# A nanobody against an archaeal ferredoxin

A proline sits directly after a cysteine in a surface loop of our target, a ferredoxin from a Candidatus Woesearchaeota archaeon. Its ring offers a small nonpolar surface, while the backbone around it offers hydrogen-bond partners. The binder is a nanobody of 124 residues, numbered sequentially along the chain rather than by an antibody scheme.

Target sequence: MPRYKITYDKEKCIGAMTCVANSPDSWEYDGDRKVNLKGAVFNKETQKYELIIESNDDRFEKDMDAATGCPVDGVIKIERLDD

Starting nanobody: QVQLVESGGGSVQAGGSLRLSCAASGSLGSMNVIAWFRQAPGKGREGVAVIARRTAYFDAVKGRFTISQDNAKNTLYLQMNSLKPEDTAMYYCAALVLDEGYNYDDSDNNDWYWGQGTQVTVSS

All structures and effects on binding here are computed, with no experiment behind them.

The proline is target P71. In the starting model, the nanobody's CDR2 loop reaches it and the helical target residues T18, V20, A21, D65 and T68. CDR3 lies against target I14, G15, A16, R33, K34 and V72, and CDR1 touches target A16 and P71. Each design is made from the best one so far, called the baseline, and compared with it.

## CDR1 and CDR2 around the proline

We begin with A52L/R53L in CDR2, which is predicted to bind far worse than the starting nanobody. In the baseline, binder A52 rests against target P71. Binder R53 also touches that ring, hydrogen-bonds to the backbone of target C70 and P71, and forms a salt bridge with target D73. The double leucine yields no reliable model of the complex. Crowding at 52 and lost polar contacts at 53 are both possible causes, and this pair cannot separate them.

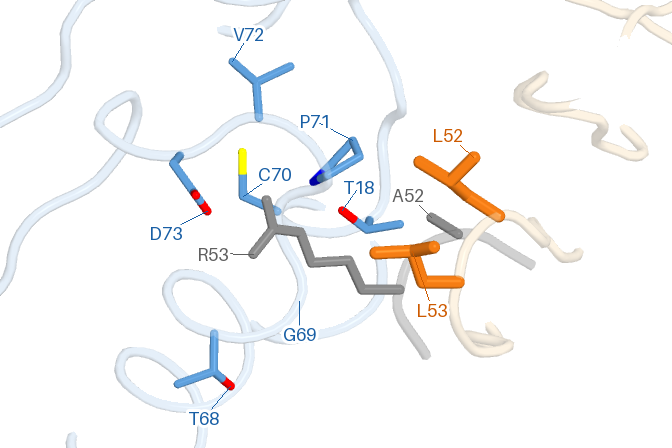
A52L/R53L near target C70, P71 and D73, with old side chains in gray, new ones in orange and target residues in blue. Throughout, dashed lines are the polar contacts of just the one model drawn; the description keeps to bonds found in a majority of the models.

With N32A/V33A in CDR1, predicted affinity rises. Binder N32 has no consistent target contact, while V33 lies against target A16 and P71. Afterwards, A32 grazes target I14 and P71, and A33 only brushes A16. Smaller side chains may let the neighboring loops settle more comfortably, but these faint contacts do not explain the gain, and neither edit can be credited alone. Both are carried into the new baseline.

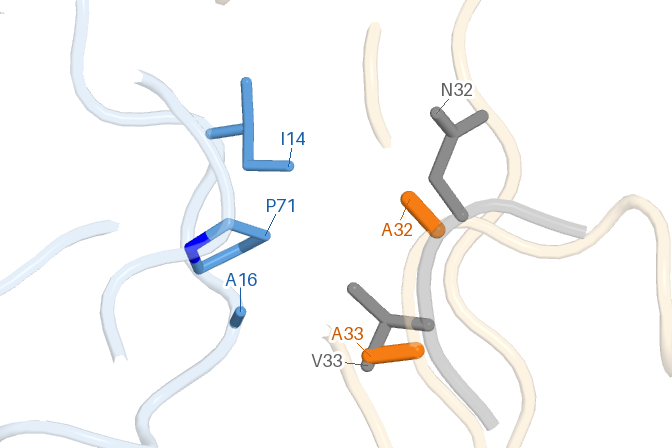
N32A/V33A beside target I14, A16 and P71.

Y57S, in CDR2, is expected to be a much weaker binder. Tyrosine and serine alike make only glancing contact with target A21. Elsewhere, binder A56 loses touch with target T18, while binder R53, R54 and K62 gain contacts with target G69, D65 and A21, respectively. Those shifts do not account for so large a drop. One possibility is that the tyrosine supports the shape of CDR2 itself.

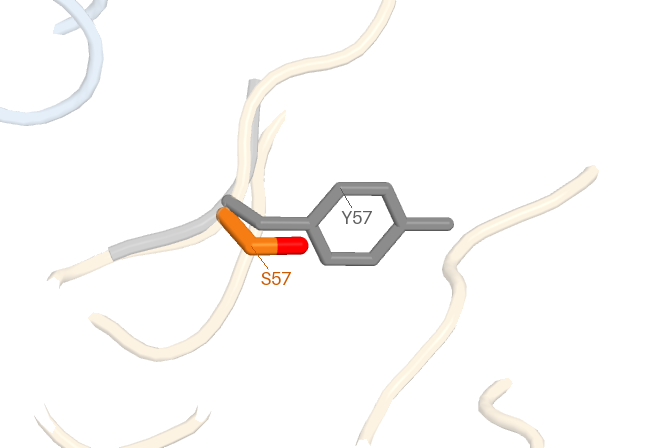
Y57S, with no target residue near enough to be drawn.

A33Y/A52Y puts tyrosines into CDR1 and CDR2, and scores far below the baseline. The alanines they replace sit by target A16 and P71, respectively. No trustworthy binding arrangement emerges for the new design, so we cannot inspect its contacts. A reasonable inference is that spaces occupied by methyl groups cannot take both aromatic rings, though either ring alone might be responsible.

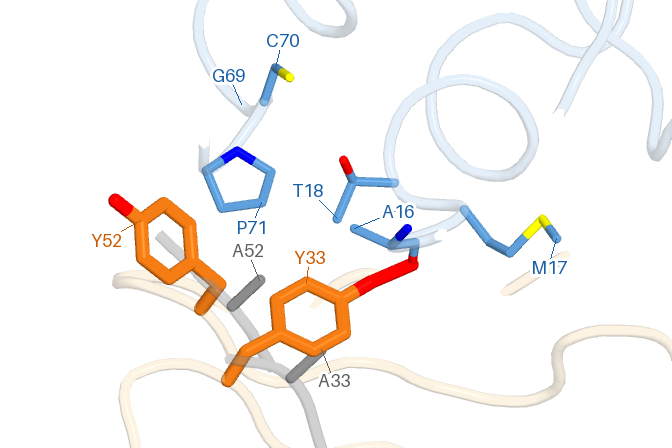
A33Y/A52Y near target A16, T18 and P71.

## CDR2 along the target's helices

Predicted affinity falls sharply with F58G. Binder F58 lays its ring across target V20 and A21, a nonpolar patch on a helix. Glycine has no side chain to cover that patch; it merely skims target M17, and the nanobody adopts a different pose. Because this is a single edit, it is good evidence that the phenylalanine helps position the binder in the model, although glycine's flexibility may also contribute.

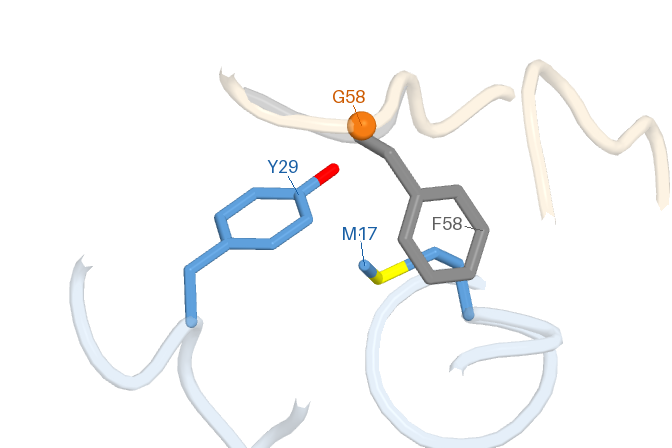
F58G with target M17 and Y29, the old binder laid onto the new pose.

The CDR2 pair R53K/R54H is predicted to bind more weakly. Binder K53 keeps the salt bridge to target D73 and the contact with P71, but trades backbone hydrogen bonds at target C70 and P71 for bonding to the T68 backbone. Binder R54 hydrogen-bonds to target T68 and engages D65 through both its backbone and a salt bridge. H54 simply leans on target T68 and G69. Histidine is shorter and usually uncharged, so it plausibly cannot do the same job, but the loss belongs to the pair.

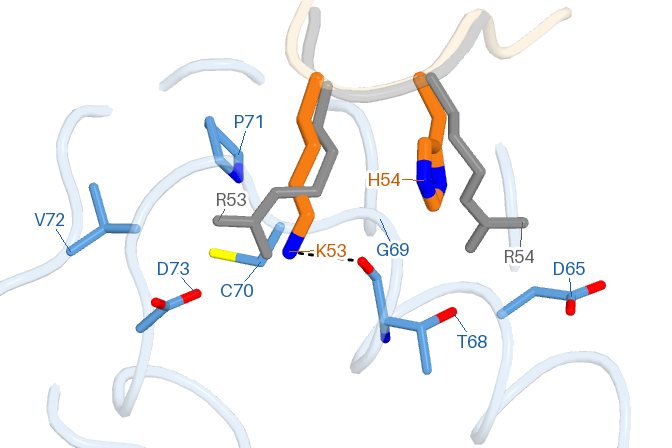
R53K/R54H among target D65, T68, C70, P71 and D73.

## CDR3 beside target I14

L98I leaves predicted affinity about where it was. Leucine and isoleucine at this CDR3 position both lie against target I14. They are equally large and similarly nonpolar, and the contact appears indifferent to where the side chain branches. The baseline keeps L98.

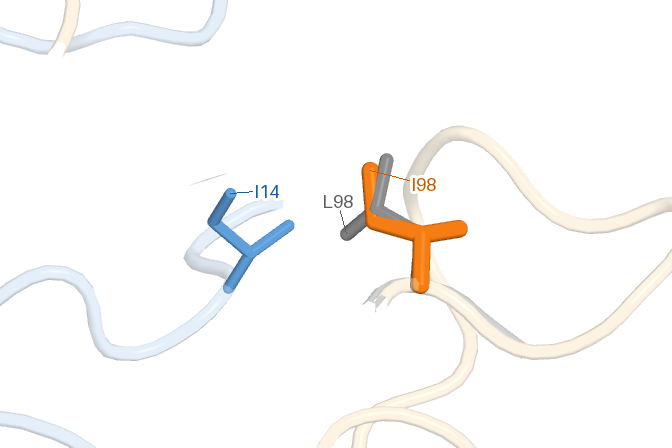
L98I next to target I14.

N110A, also in CDR3, is predicted to bind more tightly. In the current baseline, binder N110 only grazes target R33. A110 settles against target I14 and hydrogen-bonds to R33 through its own backbone, while binder S107 gains contact with target K12 and I14. Removing a polar amide from beside a nonpolar side chain may let the loop sit closer. This design becomes the baseline.

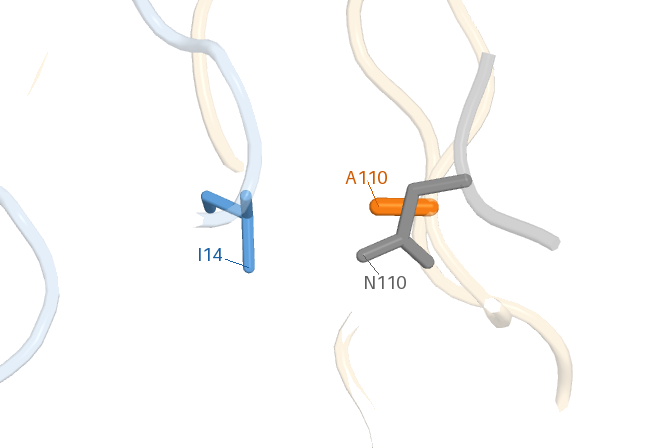
N110A next to target I14.

## The CDR2 loop and its flanks

R53Y scores about level with the baseline. The tyrosine stays against target P71 but gives up the salt bridge to D73 and the backbone hydrogen bonds to C70 and P71. Meanwhile, binder Y102 reaches target I14, and Y104 reaches target K12 and the D73 backbone, though S107 loses K12. These CDR3 gains may compensate. Evidently the model does not require a positive charge at 53, which cautions against blaming the earlier leucine result on charge alone. R53 stays.

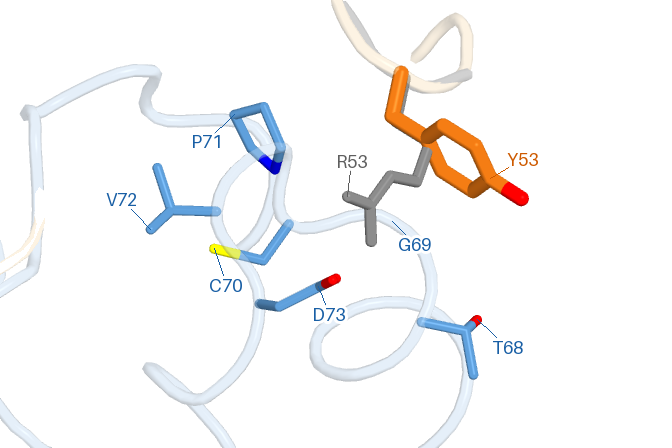
R53Y beside target C70, P71 and D73.

V50W, at the start of CDR2, is predicted to bind much worse. Binder V50 touches target T18. The tryptophan spreads over target M17, T18 and A21 and hydrogen-bonds to the A16 backbone, and binder Y102 and Y104 pick up contacts too. However, binder F58 loses its hold on target V20 and A21. The bulky indole seems to displace a more valuable neighbor: extra contacts need not make a better interface.

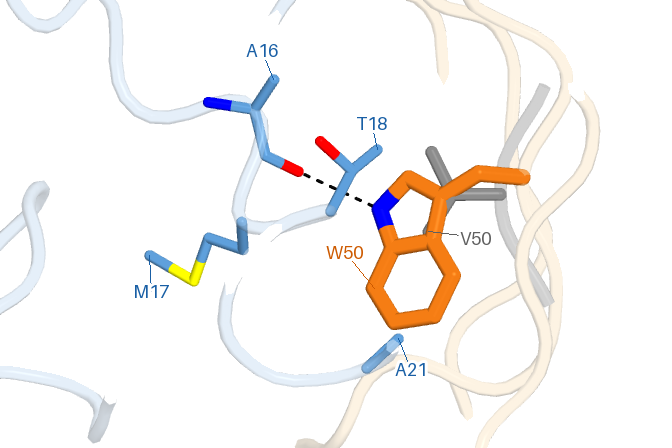
V50W against target A16, M17, T18 and A21.

For A52P/R54F, predicted affinity drops steeply. The edits replace the binder alanine against target P71 and the arginine that hydrogen-bonds to target D65 and T68. The complex can no longer be modelled with confidence. Proline may distort the loop, and phenylalanine cannot supply side-chain hydrogen bonds, but we cannot tell which matters more.

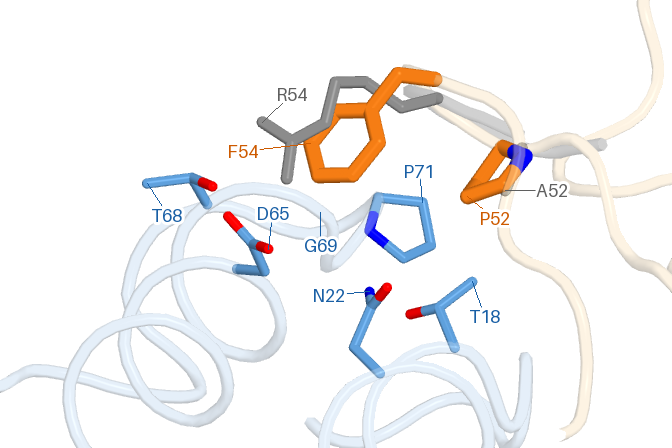
A52P/R54F near target D65, T68 and P71.

Y57H is expected to be a weaker binder. Like tyrosine, histidine hardly reaches target A21. Binder A56 again loses target T18, and binder S107 loses target K12, while Y102 gains target I14. Histidine costs less than serine did against its own baseline. That would fit a ring at 57 supporting the loop, although direct contacts offer no explanation.

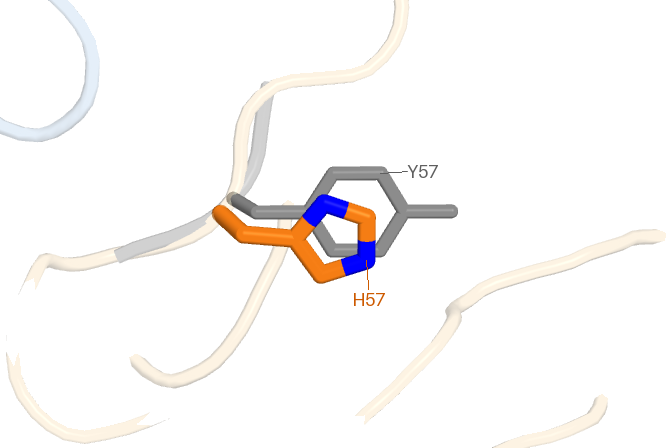
Y57H, with no target residue within drawing range.

T55P, in the middle of CDR2, is predicted to bind better. Neither threonine nor proline makes a lasting contact with the target, but nearby binder R53 now also touches target G69. Proline restricts the backbone, so it may hold the loop in a shape suited to this surface. That remains an inference. The edit is carried forward into the baseline.

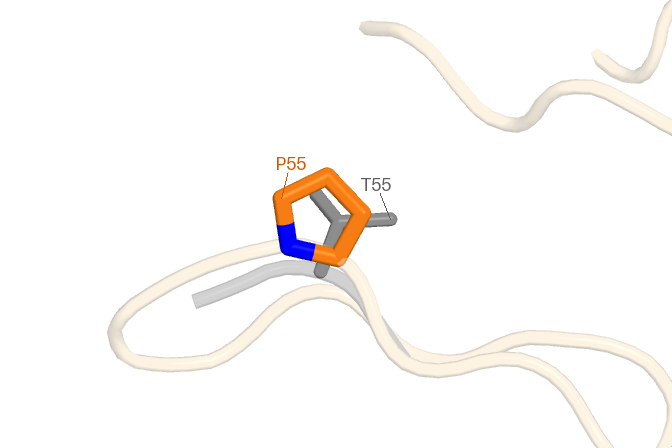
T55P, shown without target residues because none lies close enough.

## CDR3 along target E11 to I14

Y102F/D105G makes no clear difference to predicted affinity. Binder Y102 has no persistent target contact in this baseline, whereas F102 meets target I14. Binder D105 brushes target E11 and K12, and G105 brushes only E11. Binder S107 also loses its hydrogen bonds to the backbone of target E11 and C13. A nonpolar gain may offset a polar loss, and neither edit is kept.

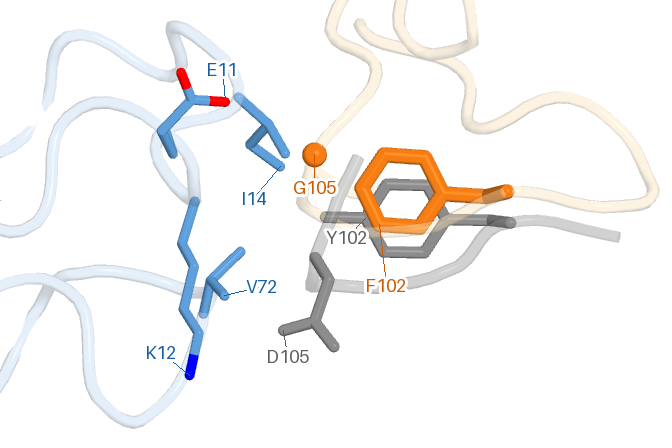
Y102F/D105G near target E11, K12 and I14.

S107T is predicted to bind about as well as the baseline. Threonine retains the hydroxyl group, along with the hydrogen bonds to target K34 and to the backbone of E11 and C13. With its extra methyl, contact extends from target I14 to K12 and C13, to no evident benefit. Either small hydroxyl side chain seems suitable, and S107 remains.

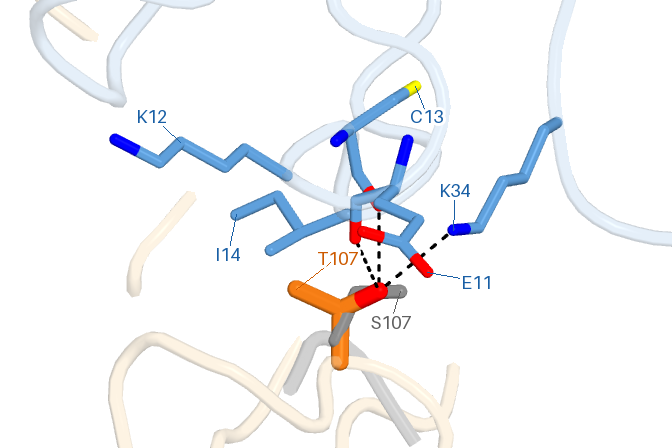
S107T among target E11, K12, C13, I14 and K34.

F58V/A110Y edits CDR2 and CDR3 together, and is predicted to bind far more weakly. Binder V58 still reaches target A21 but loses V20. Binder Y110 preserves the contacts with target I14 and R33 and adds a hydrogen bond to the C13 backbone. Around them, binder S107 loses its bonds to the target backbone, A56 loses target T18, and D105 comes close to the like-charged target E11. Reduced coverage at 58 and crowding in CDR3 could both contribute.

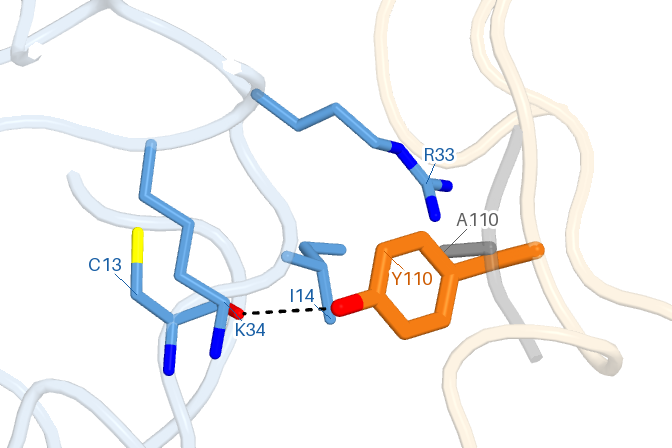
The A110Y edit beside target C13, I14, R33 and K34.

## CDR2 facing target D65 and T68

Predicted affinity falls a long way with R54N/F58L. Binder N54 only skims target T68 and G69, without the arginine's hydrogen bonds or its salt bridge to D65. Binder L58 makes no sustained contact where phenylalanine covered target V20 and A21, so nonpolar character alone seems insufficient there. Binder R53 and A56 also lose contacts, although A33 gains one with target A16. The two edits' shares of the loss are unknown.

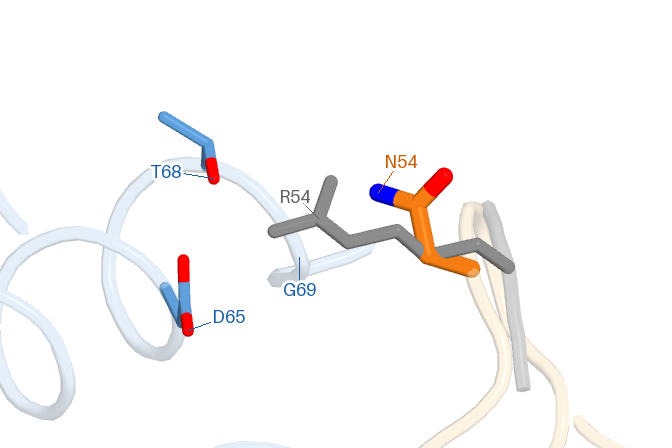
The R54N edit near target D65, T68 and G69.

R54E scores below the baseline. Glutamate holds no stable contact with the target, so the bonds to target D65 and T68 vanish, and binder A56 again leaves target T18. An acidic side chain is a poor partner for aspartate. This single edit supports what the paired edits only suggested: the long, positive arginine suits this helix.

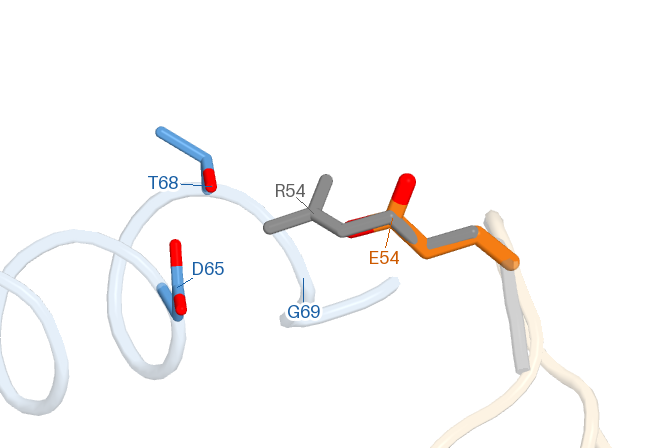
R54E near target D65, T68 and G69.

## The interface as a whole

The best design carries N32A/V33A/T55P/N110A. It is predicted to bind far better than the starting nanobody, and its interface is modelled with confidence.

Final nanobody: QVQLVESGGGSVQAGGSLRLSCAASGSLGSMAAIAWFRQAPGKGREGVAVIARRPAYFDAVKGRFTISQDNAKNTLYLQMNSLKPEDTAMYYCAALVLDEGYNYDDSDNADWYWGQGTQVTVSS

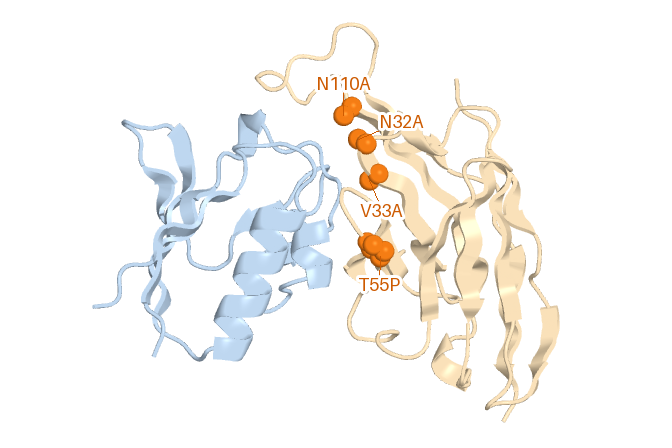
The final complex, with the target in pale blue, the binder in pale orange and side chains that differ from the start as orange spheres.

The predictions favor a binder with phenylalanine at 58 over target V20 and A21, and arginine at 54 against target D65 and T68. Position 53 covers target P71 with either arginine or tyrosine. Behind these contacts, CDR2 does best with proline at 55 and tyrosine at 57, perhaps for reasons of loop shape.

In CDR3, the predictions favor alanine at 110 and accept leucine or isoleucine at 98, beside target I14. Serine or threonine at 107 bonds to target K34 and the nearby backbone. Binder L96, Y104 and W112 cover target I14, V72 and A16 in the final model, but no edit tests them.

Small side chains are favored close to the target: the alanine pair at 32 and 33, valine at 50, and probably alanine at 52, which was only ever changed alongside another position. The predictions argue against adding bulk at 50 or 52, placing an acid at 54, and shrinking the aromatic residues at 57 and 58.